Side-chain changes in a nanobody designed against a cytochrome b5-like domain

The target is the cytochrome b5-like heme/steroid binding domain protein of Latilactobacillus fuchuensis.

Target sequence: MNDTIFNQKTLAQFNGQDGQPAYVAVDGIVYDLSAIGPWAGGKHYKGLKAGQDLTDFFANSHHTPKTLKSVPQVGTYQA

Starting nanobody, numbered sequentially along the chain: QVQLQESGGGLVQAGGSLRLSCAASGSFSRIFTWGWYRQAPGKQRELVAAITSNGYITYANSVKGRFTISRDNAANTVYLQMNSLKPEDTAVYYCNVWASDYGSVPEEYWGQGTQVTVSS

The two are predicted to dock like this:
């Protein structure tokens, strides 16, 4: 059971830069995208960055990307 | 709370090798990232190498091919093998972790540092 709680400040530290993993929050869950090519190293993808809450991006897409089903969950997000 | 203890620093001739170790102890449930940083006199602290809990490794360009980061998860220990050392590698080397305990947010912890001096 993963009880780590992330907030905006702590999530921002895991932005794929300076050797950090690339985490994002979606619907209150924090995911590790480090193994996913466009996200490794915190690279921008169409204006999206690791270390952020991306709930609105995914809600507006009307799709749950397959990548979220295949990546580790590392905690919960408390806005 | 996490305590970090570095060891393995010292004085070495250019072209030589050193192996740094850092052991984590105290109370924590997860370590997210191990890092080695260094700070030379008059310079800003800089990342040397990092390894994430998933095994993703990053090196500073200045050390690629010469330094190797590794870890022993059972011992909660990270290592930095430093080969082909140069005088410009002279610095205090710090161990760094991001870790959490049960039900808490991740926090950053630093060791006290270990001096590496490379003579020409």
């Amino acid at each position: 059971m993963n009880d780590t709680i992330f907030n905006q400040k702590t999530l921002a530290q895991f932005n794929g830069q300076d050797g950090q993993p690339a985490y994002v929050a979606v619907d209150g869950i924090v995911y590790d995208l480090s193994a996913i090519g466009p996200w490794a190293g915190g690279k921008h993808y169409k204006g999206l960055k690791a270390g952020q809450d991306l709930t609105d991006f995914f809600a507006n897409s009307h799709h749950t990307p397959k990548t979220l089903k295949s990546v580790p969950q590392v905690g919960t997000y408390q806005a | 709370q996490v305590q970090l203890q570095e060891s393995g620093g010292g004085l070495v001739q250019a072209g030589g090798s050193l192996r740094l170790s850092c052991a984590a102890s105290g109370s924590f449930s997860r370590i997210f990232t191990w890092g080695w940083y260094r700070q030379a006199p008059g310079k800003q602290r800089e990342l040397v190498a990092a390894i994430t809990s998933n095994g993703y490794i990053t090196y500073a360009n200045s050390v690629k091919g010469r330094f190797t980061i590794s870890r022993d998860n059972a011992a909660n220990t990270v290592y930095l093998q430093m080969n082909s050392l140069k005088p410009e590698d002279t610095a205090v080397y710090y161990c760094n972790v991001w870790a959490s305990d049960y039900g808490s947010v991740p926090e950053e912890y630093w060791g006290q540092g270990t001096q590496v001096t490379v003579s020409s």

All structures and outcomes here come from computation, and no affinity has been measured.

Step 1. F32G/T58H/Y102H ranks far worse than the starting design, which remains the running best. In that design, binder Phe32 (CDR1) rests against target Thr4, Phe6, Phe14 and Tyr23, while binder Thr58 (CDR2) meets target Gly19 and binder Tyr102 (CDR3) meets target Asp3. The variant cannot be placed reliably. Glycine plausibly leaves the largely aromatic patch uncovered, though the changes are not tested separately.

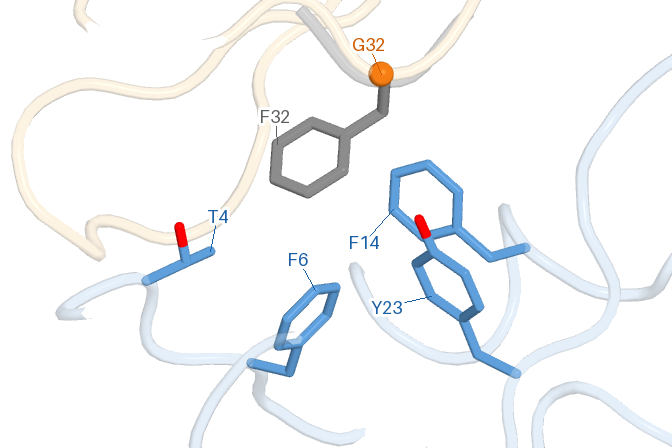
F32G overlaid on the earlier pose near target Thr4, Phe6, Phe14 and Tyr23, with the old side chain gray, the new orange and target residues blue. Each close-up shows one of several predicted models, with close polar atoms joined by dashes; the description keeps to bonds found in a majority of the models.

Step 2. With F32I/T52H, predicted affinity falls sharply, and again no dependable binding mode emerges. Branched isoleucine may fit the aromatic patch less well than a flat ring, or histidine may crowd target Pro21, which binder Thr52 in CDR2 touches.

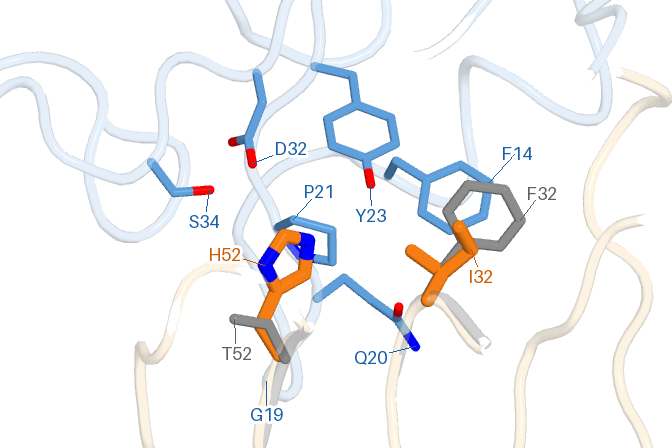
F32I/T52H overlaid on the earlier pose, with target Phe14, Pro21, Tyr23 and Asp32.

Step 3. F32H/T33L is predicted to bind far more tightly and becomes the running best. Binder His32 gives up contact with target Phe6 and Phe14 but keeps Thr4 and Tyr23, now hydrogen-bonding to the tyrosine. Binder Leu33 trades threonine's hydrogen bond to target Gln20 for broader contact along Gly19, Gln20 and Pro21. Elsewhere, binder Arg30 gains a salt bridge with target Asp3, and binder Tyr56 reaches target Ala40. A ring that can also hydrogen-bond may suit this patch, but either change could drive the gain.

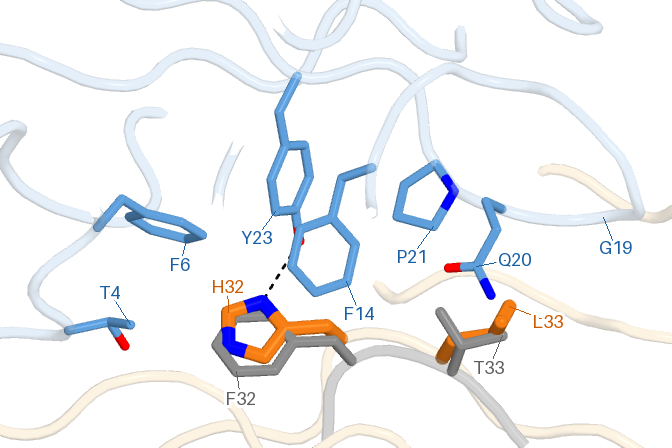
F32H/T33L with target Thr4, Gly19, Gln20, Pro21 and Tyr23.

Step 4. S29I/Y56W/D101Y ranks far worse. Binder Ile29 in CDR1 leans on target Asp3, which serine only grazed, and binder Trp56 in CDR2 keeps tyrosine's contacts with target Ser34 and Ala40. Binder Tyr101 in CDR3 finds no lasting partner, where aspartate brushed target Thr4. These small differences do not explain so large a drop.

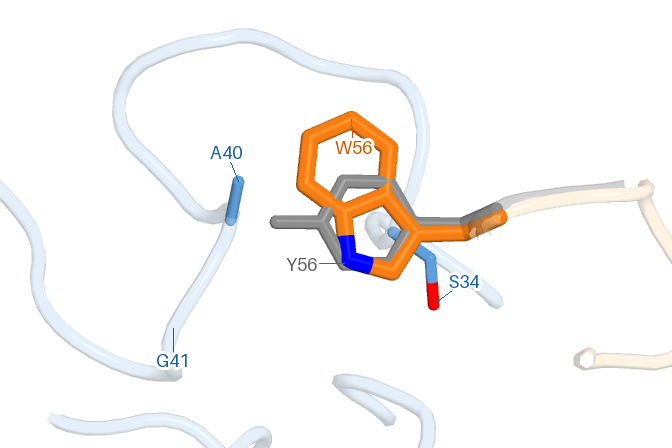
Y56W with target Ser34, Ala40 and Gly41.

Step 5. R30N/H32E/D101L is predicted to bind much more weakly, and its position on the target is uncertain. It removes binder Arg30, which pairs with target Asp3 and hydrogen-bonds to the backbone of target Val74, along with the binder ring beside target Tyr23. Losing a positive charge and burying a negative one could both hurt. The replaced binder Asp101 makes little contact.

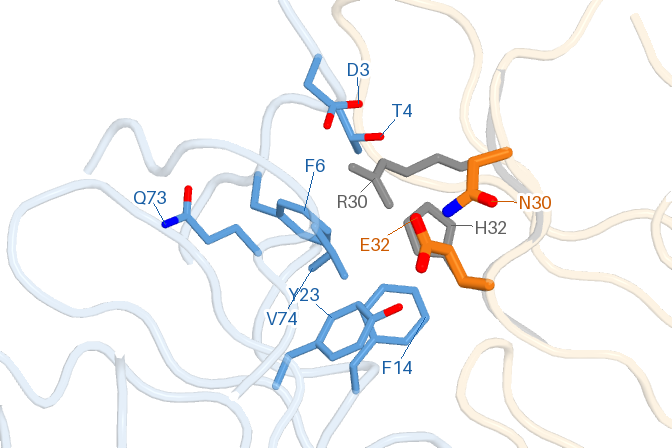
H32E and R30N overlaid on the earlier pose, with target Asp3, Thr4, Tyr23 and Val74.

Step 6. Predicted affinity falls steeply with T52N/S104N. Binder Asn52 stays against target Pro21 and adds hydrogen bonds to target Asp32 and Ser34, while binder Asn104 in CDR3 keeps the backbone hydrogen bond to target Ile5. However, the binder's Arg30 salt bridge disappears, and its His32 shifts from packing against target Tyr23 toward Thr4 and Phe6. The new bonds may come at the expense of CDR1's fit.

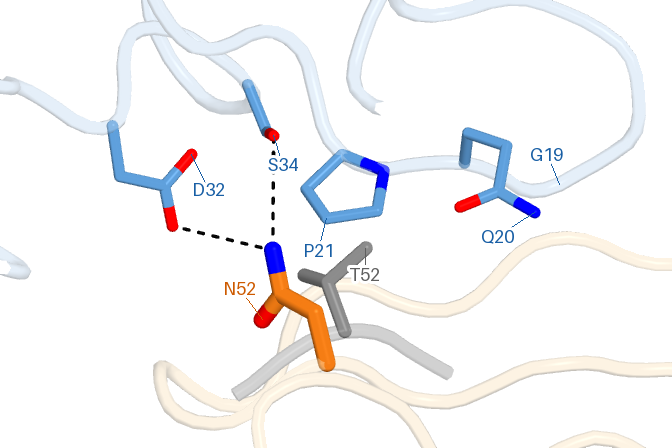
T52N with target Pro21, Asp32 and Ser34.

Step 7. N54P/Y56N/T58N, all in CDR2, ranks far below the running best. Binder Pro54 touches target Asp32 but cannot donate the hydrogen bond that asparagine did. The shorter binder Asn56 keeps target Ser34 and loses Ala40, while binder Asn58 still meets target Gly19. The lost bond and reduced coverage are plausible causes.

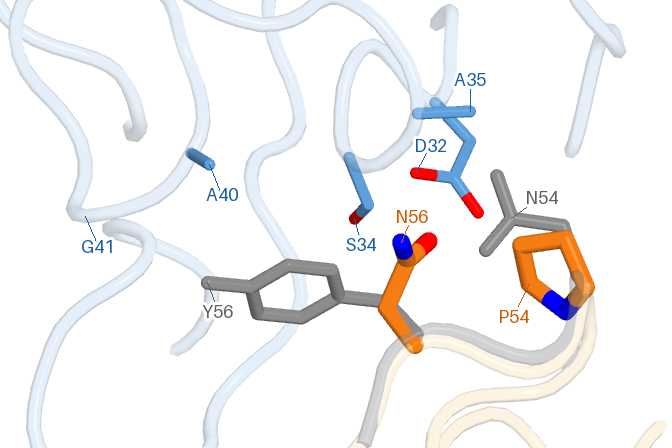
Y56N and N54P with target Asp32, Ser34 and Ala40.

Step 8. R30K/Y102P is predicted to bind worse. Binder Lys30 retains the positive charge and touches target Val74, yet makes neither the salt bridge to Asp3 nor the backbone hydrogen bond, suggesting that arginine's shape matters too. At binder position 102, proline contacts target Asp3 where tyrosine lay against Asn2, and may also constrain CDR3.

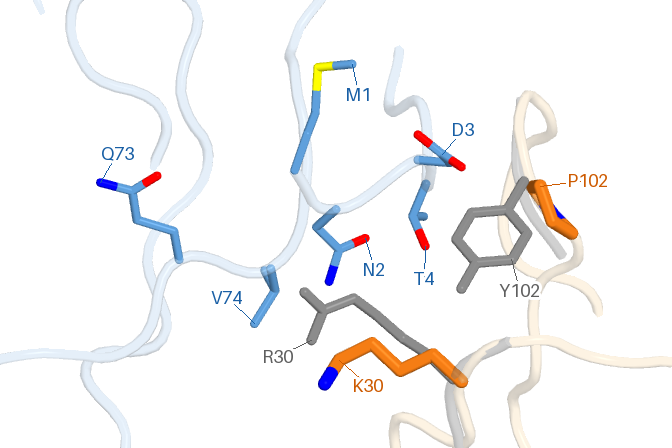
R30K/Y102P with target Asn2, Asp3 and Val74.

Step 9. For R30K/L33P/S100R, predicted affinity falls a long way, and no trustworthy complex is obtained. Besides the loss of binder Arg30, proline may distort CDR1 where leucine covered target Gly19 to Pro21. Arginine may also be too bulky to replace binder Ser100 in CDR3, which hydrogen-bonds to target Thr4.

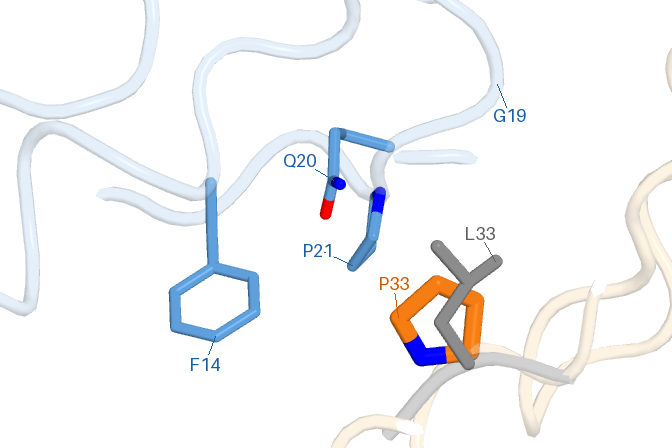
L33P overlaid on the earlier pose, with target Gly19, Gln20 and Pro21.

Step 10. R30E/N54F/Y102F ranks far worse. Binder Glu30 touches target Asn2 and, carrying the same charge as target Asp3, cannot replace the salt bridge. Binder Phe54 exchanges the hydrogen bond to target Asp32 for nonpolar contact with Pro72 and Val74, and binder Phe102 moves from target Asn2 to Asp3. The new packing apparently does not repay the lost polar interactions.

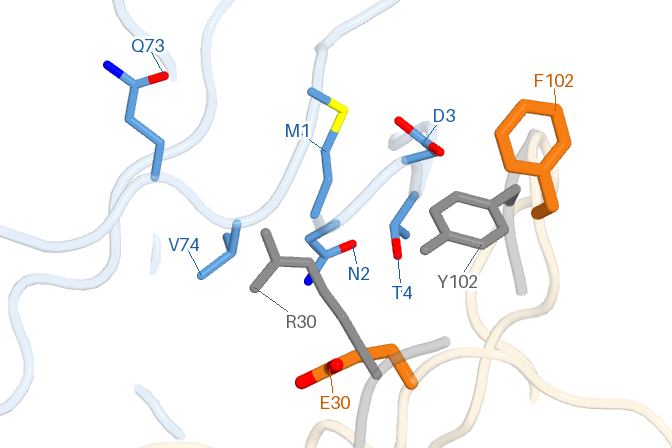
R30E/Y102F with target Asn2, Asp3 and Val74.

Step 11. L33M/P106V is predicted to bind far more weakly. Binder Met33 keeps only target Pro21 of leucine's partners. In CDR3, binder Val106 preserves proline's contacts with target Thr4, Phe6, Thr10 and Phe14 and adds a backbone hydrogen bond to Ile5. The cost may lie in uncovering target Gly19 and Gln20, or in losing proline's rigidity.

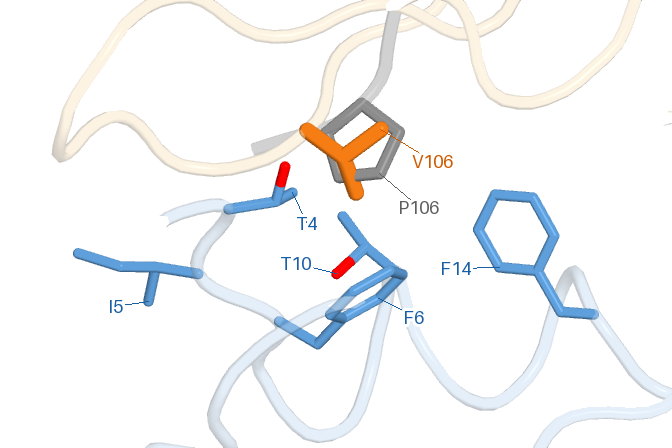
P106V with target Thr4, Ile5, Phe6, Thr10 and Phe14.

Step 12. R30S/G103W brings a large fall in predicted affinity. Binder Ser30 hydrogen-bonds to target Asn2 but loses arginine's links to Asp3 and Val74. Binder Trp103 in CDR3 keeps glycine's backbone hydrogen bond to target Asp3 and lies against that residue, so the contacts point more toward position 30, without isolating it.

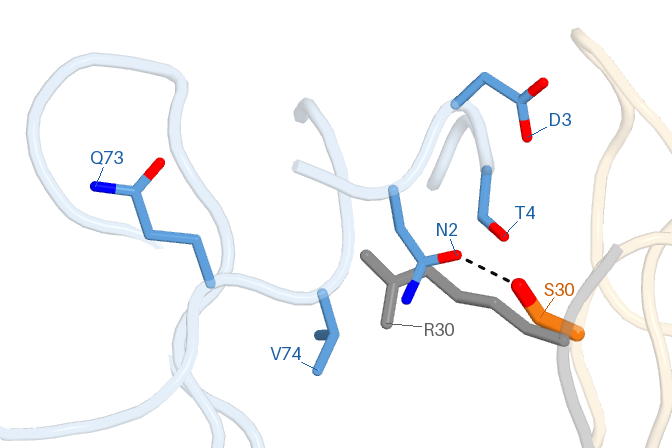
R30S with target Asn2, Asp3 and Val74.

Step 13. L33F/Y56L/T58V is predicted to bind much worse. Binder Phe33 and Val58 keep their predecessors' partners in the target's Gly19 to Pro21 stretch. Binder Leu56 loses target Ala40, binder Ala50 leaves target Gly19, and binder His32 gains target Phe14. The larger ring may displace its neighbors, but the contacts explain the drop only weakly.

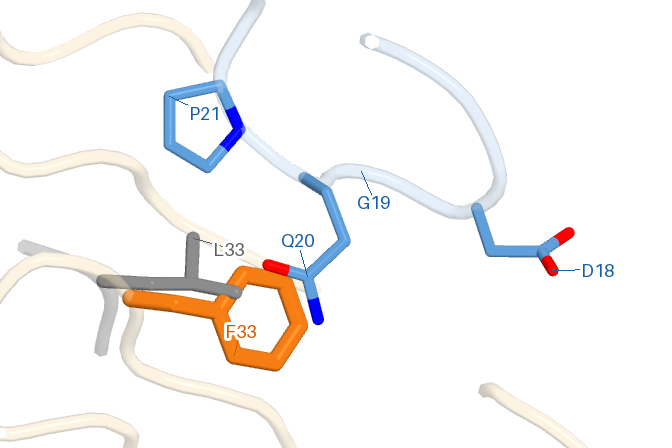
L33F with target Gly19, Gln20 and Pro21.

Step 14. H32F/G103R ranks far worse and has no well-defined placement. Restoring binder Phe32 removes the group that hydrogen-bonds to target Tyr23, while arginine adds bulk where binder Gly103 meets the backbone of target Asp3. The starting design does dock with Phe32, so the surrounding residues presumably matter as well.

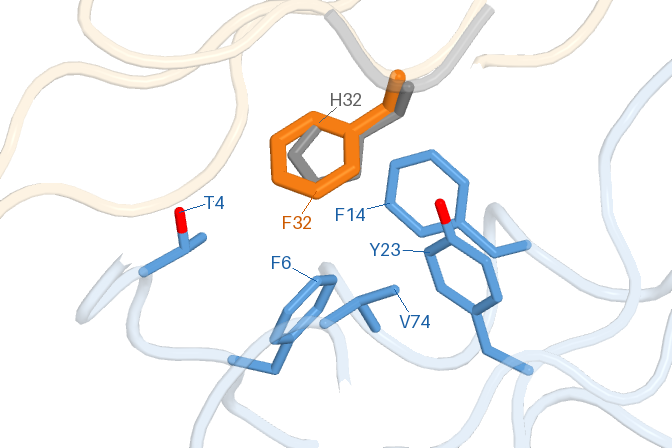
H32F overlaid on the earlier pose, with target Thr4, Phe6, Phe14 and Tyr23.

Step 15. Predicted affinity falls with R30L/S100T. Binder Thr100 reproduces serine's hydrogen bond and contact with target Thr4. Binder Leu30, unable to form arginine's polar bonds, only skims target Thr4 and Val74, making it the likelier cause.

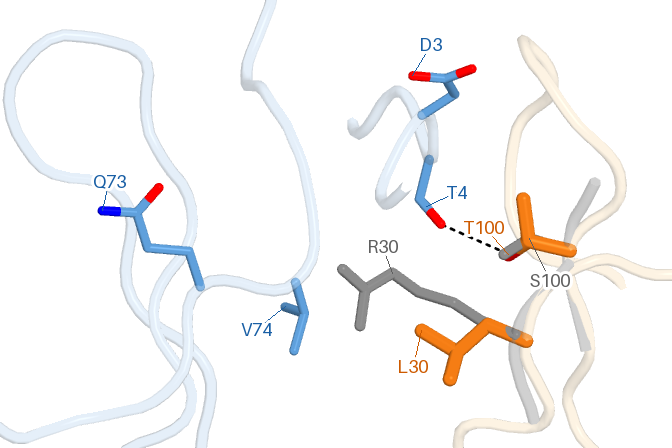
R30L/S100T with target Asp3, Thr4 and Val74.

Step 16. T52S/Y102H/V105L is predicted to bind more weakly. Without threonine's methyl group, binder Ser52 nearly loses target Pro21. Binder His102 stays against target Asn2, and binder Leu105 in CDR3 extends valine's contact with target Thr10 to Ile5 and Phe6. That extra reach may not offset the looser fit at position 52.

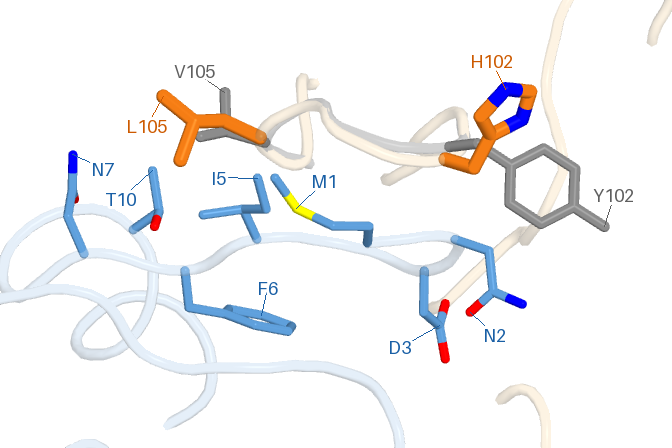
V105L and Y102H with target Asn2, Ile5, Phe6 and Thr10.

Step 17. L33T/S100A/G103R ranks better and replaces the running best from step 3. Binder Thr33 gives up target Gly19 and Pro21 but recovers its hydrogen bond to Gln20. Binder Ala100 touches target Thr4 without serine's hydrogen bond, and binder Arg103 keeps the backbone bond to target Asp3. Binder His32 now also hydrogen-bonds to target Thr4 and contacts Phe6 and Phe14. This fuller seating may underlie the gain, though no single change can be credited. Arg103 is evidently tolerated here, which casts more suspicion on H32F in step 14.

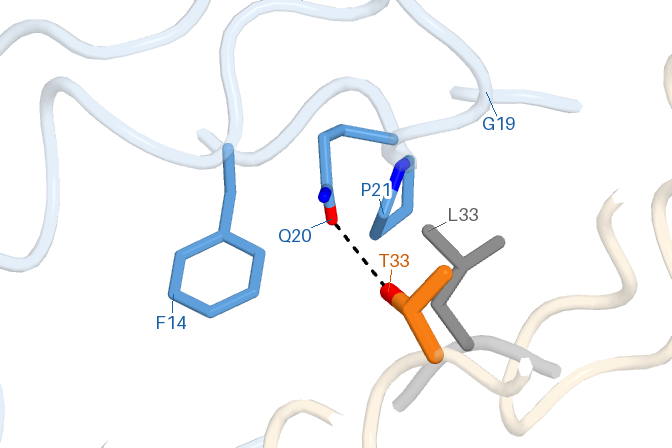
L33T with target Phe14, Gly19, Gln20 and Pro21.

The best design overall is that of step 17, which carries F32H/S100A/G103R relative to the start. It ranks far better than the starting design, and its interface is predicted with confidence.

Final sequence: QVQLQESGGGLVQAGGSLRLSCAASGSFSRIHTWGWYRQAPGKQRELVAAITSNGYITYANSVKGRFTISRDNAANTVYLQMNSLKPEDTAVYYCNVWAADYRSVPEEYWGQGTQVTVSS

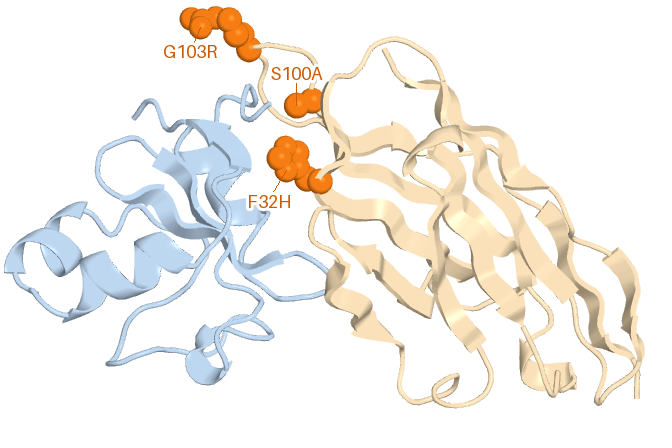
The final complex, with the target pale blue, the binder pale orange and side chains that differ from the start as orange spheres.

Against this target, the predictions favor histidine at binder position 32, a ring that covers target Thr4, Phe6, Phe14 and Tyr23 while hydrogen-bonding to Thr4 and Tyr23. Binder Pro106 and Trp98 add nonpolar cover around target Phe14. Binder residues 103 and 104 hold target Asp3 and Ile5 through backbone hydrogen bonds, which persist with different side chains. Compact residues appear to suit binder position 100 beside target Thr4, and positions 33 and 52, where threonines meet target Gln20 and Pro21. In CDR2, the favored designs keep a hydrogen-bond donor, Asn54, facing target Asp32, and Tyr56 over target Ser34.

Every variant replacing binder Arg30 ranks worse, so arginine is the safer choice near the target's acidic N-terminal segment. It is not among the final model's steady contacts, however, and there binder Ser29 hydrogen-bonds to target Asp3. The predictions argue against removing the ring at binder position 32, placing proline at 33 or 54, or adding bulk for extra contact at the expense of polar bonds. Because every step combines changes, these preferences remain inferences.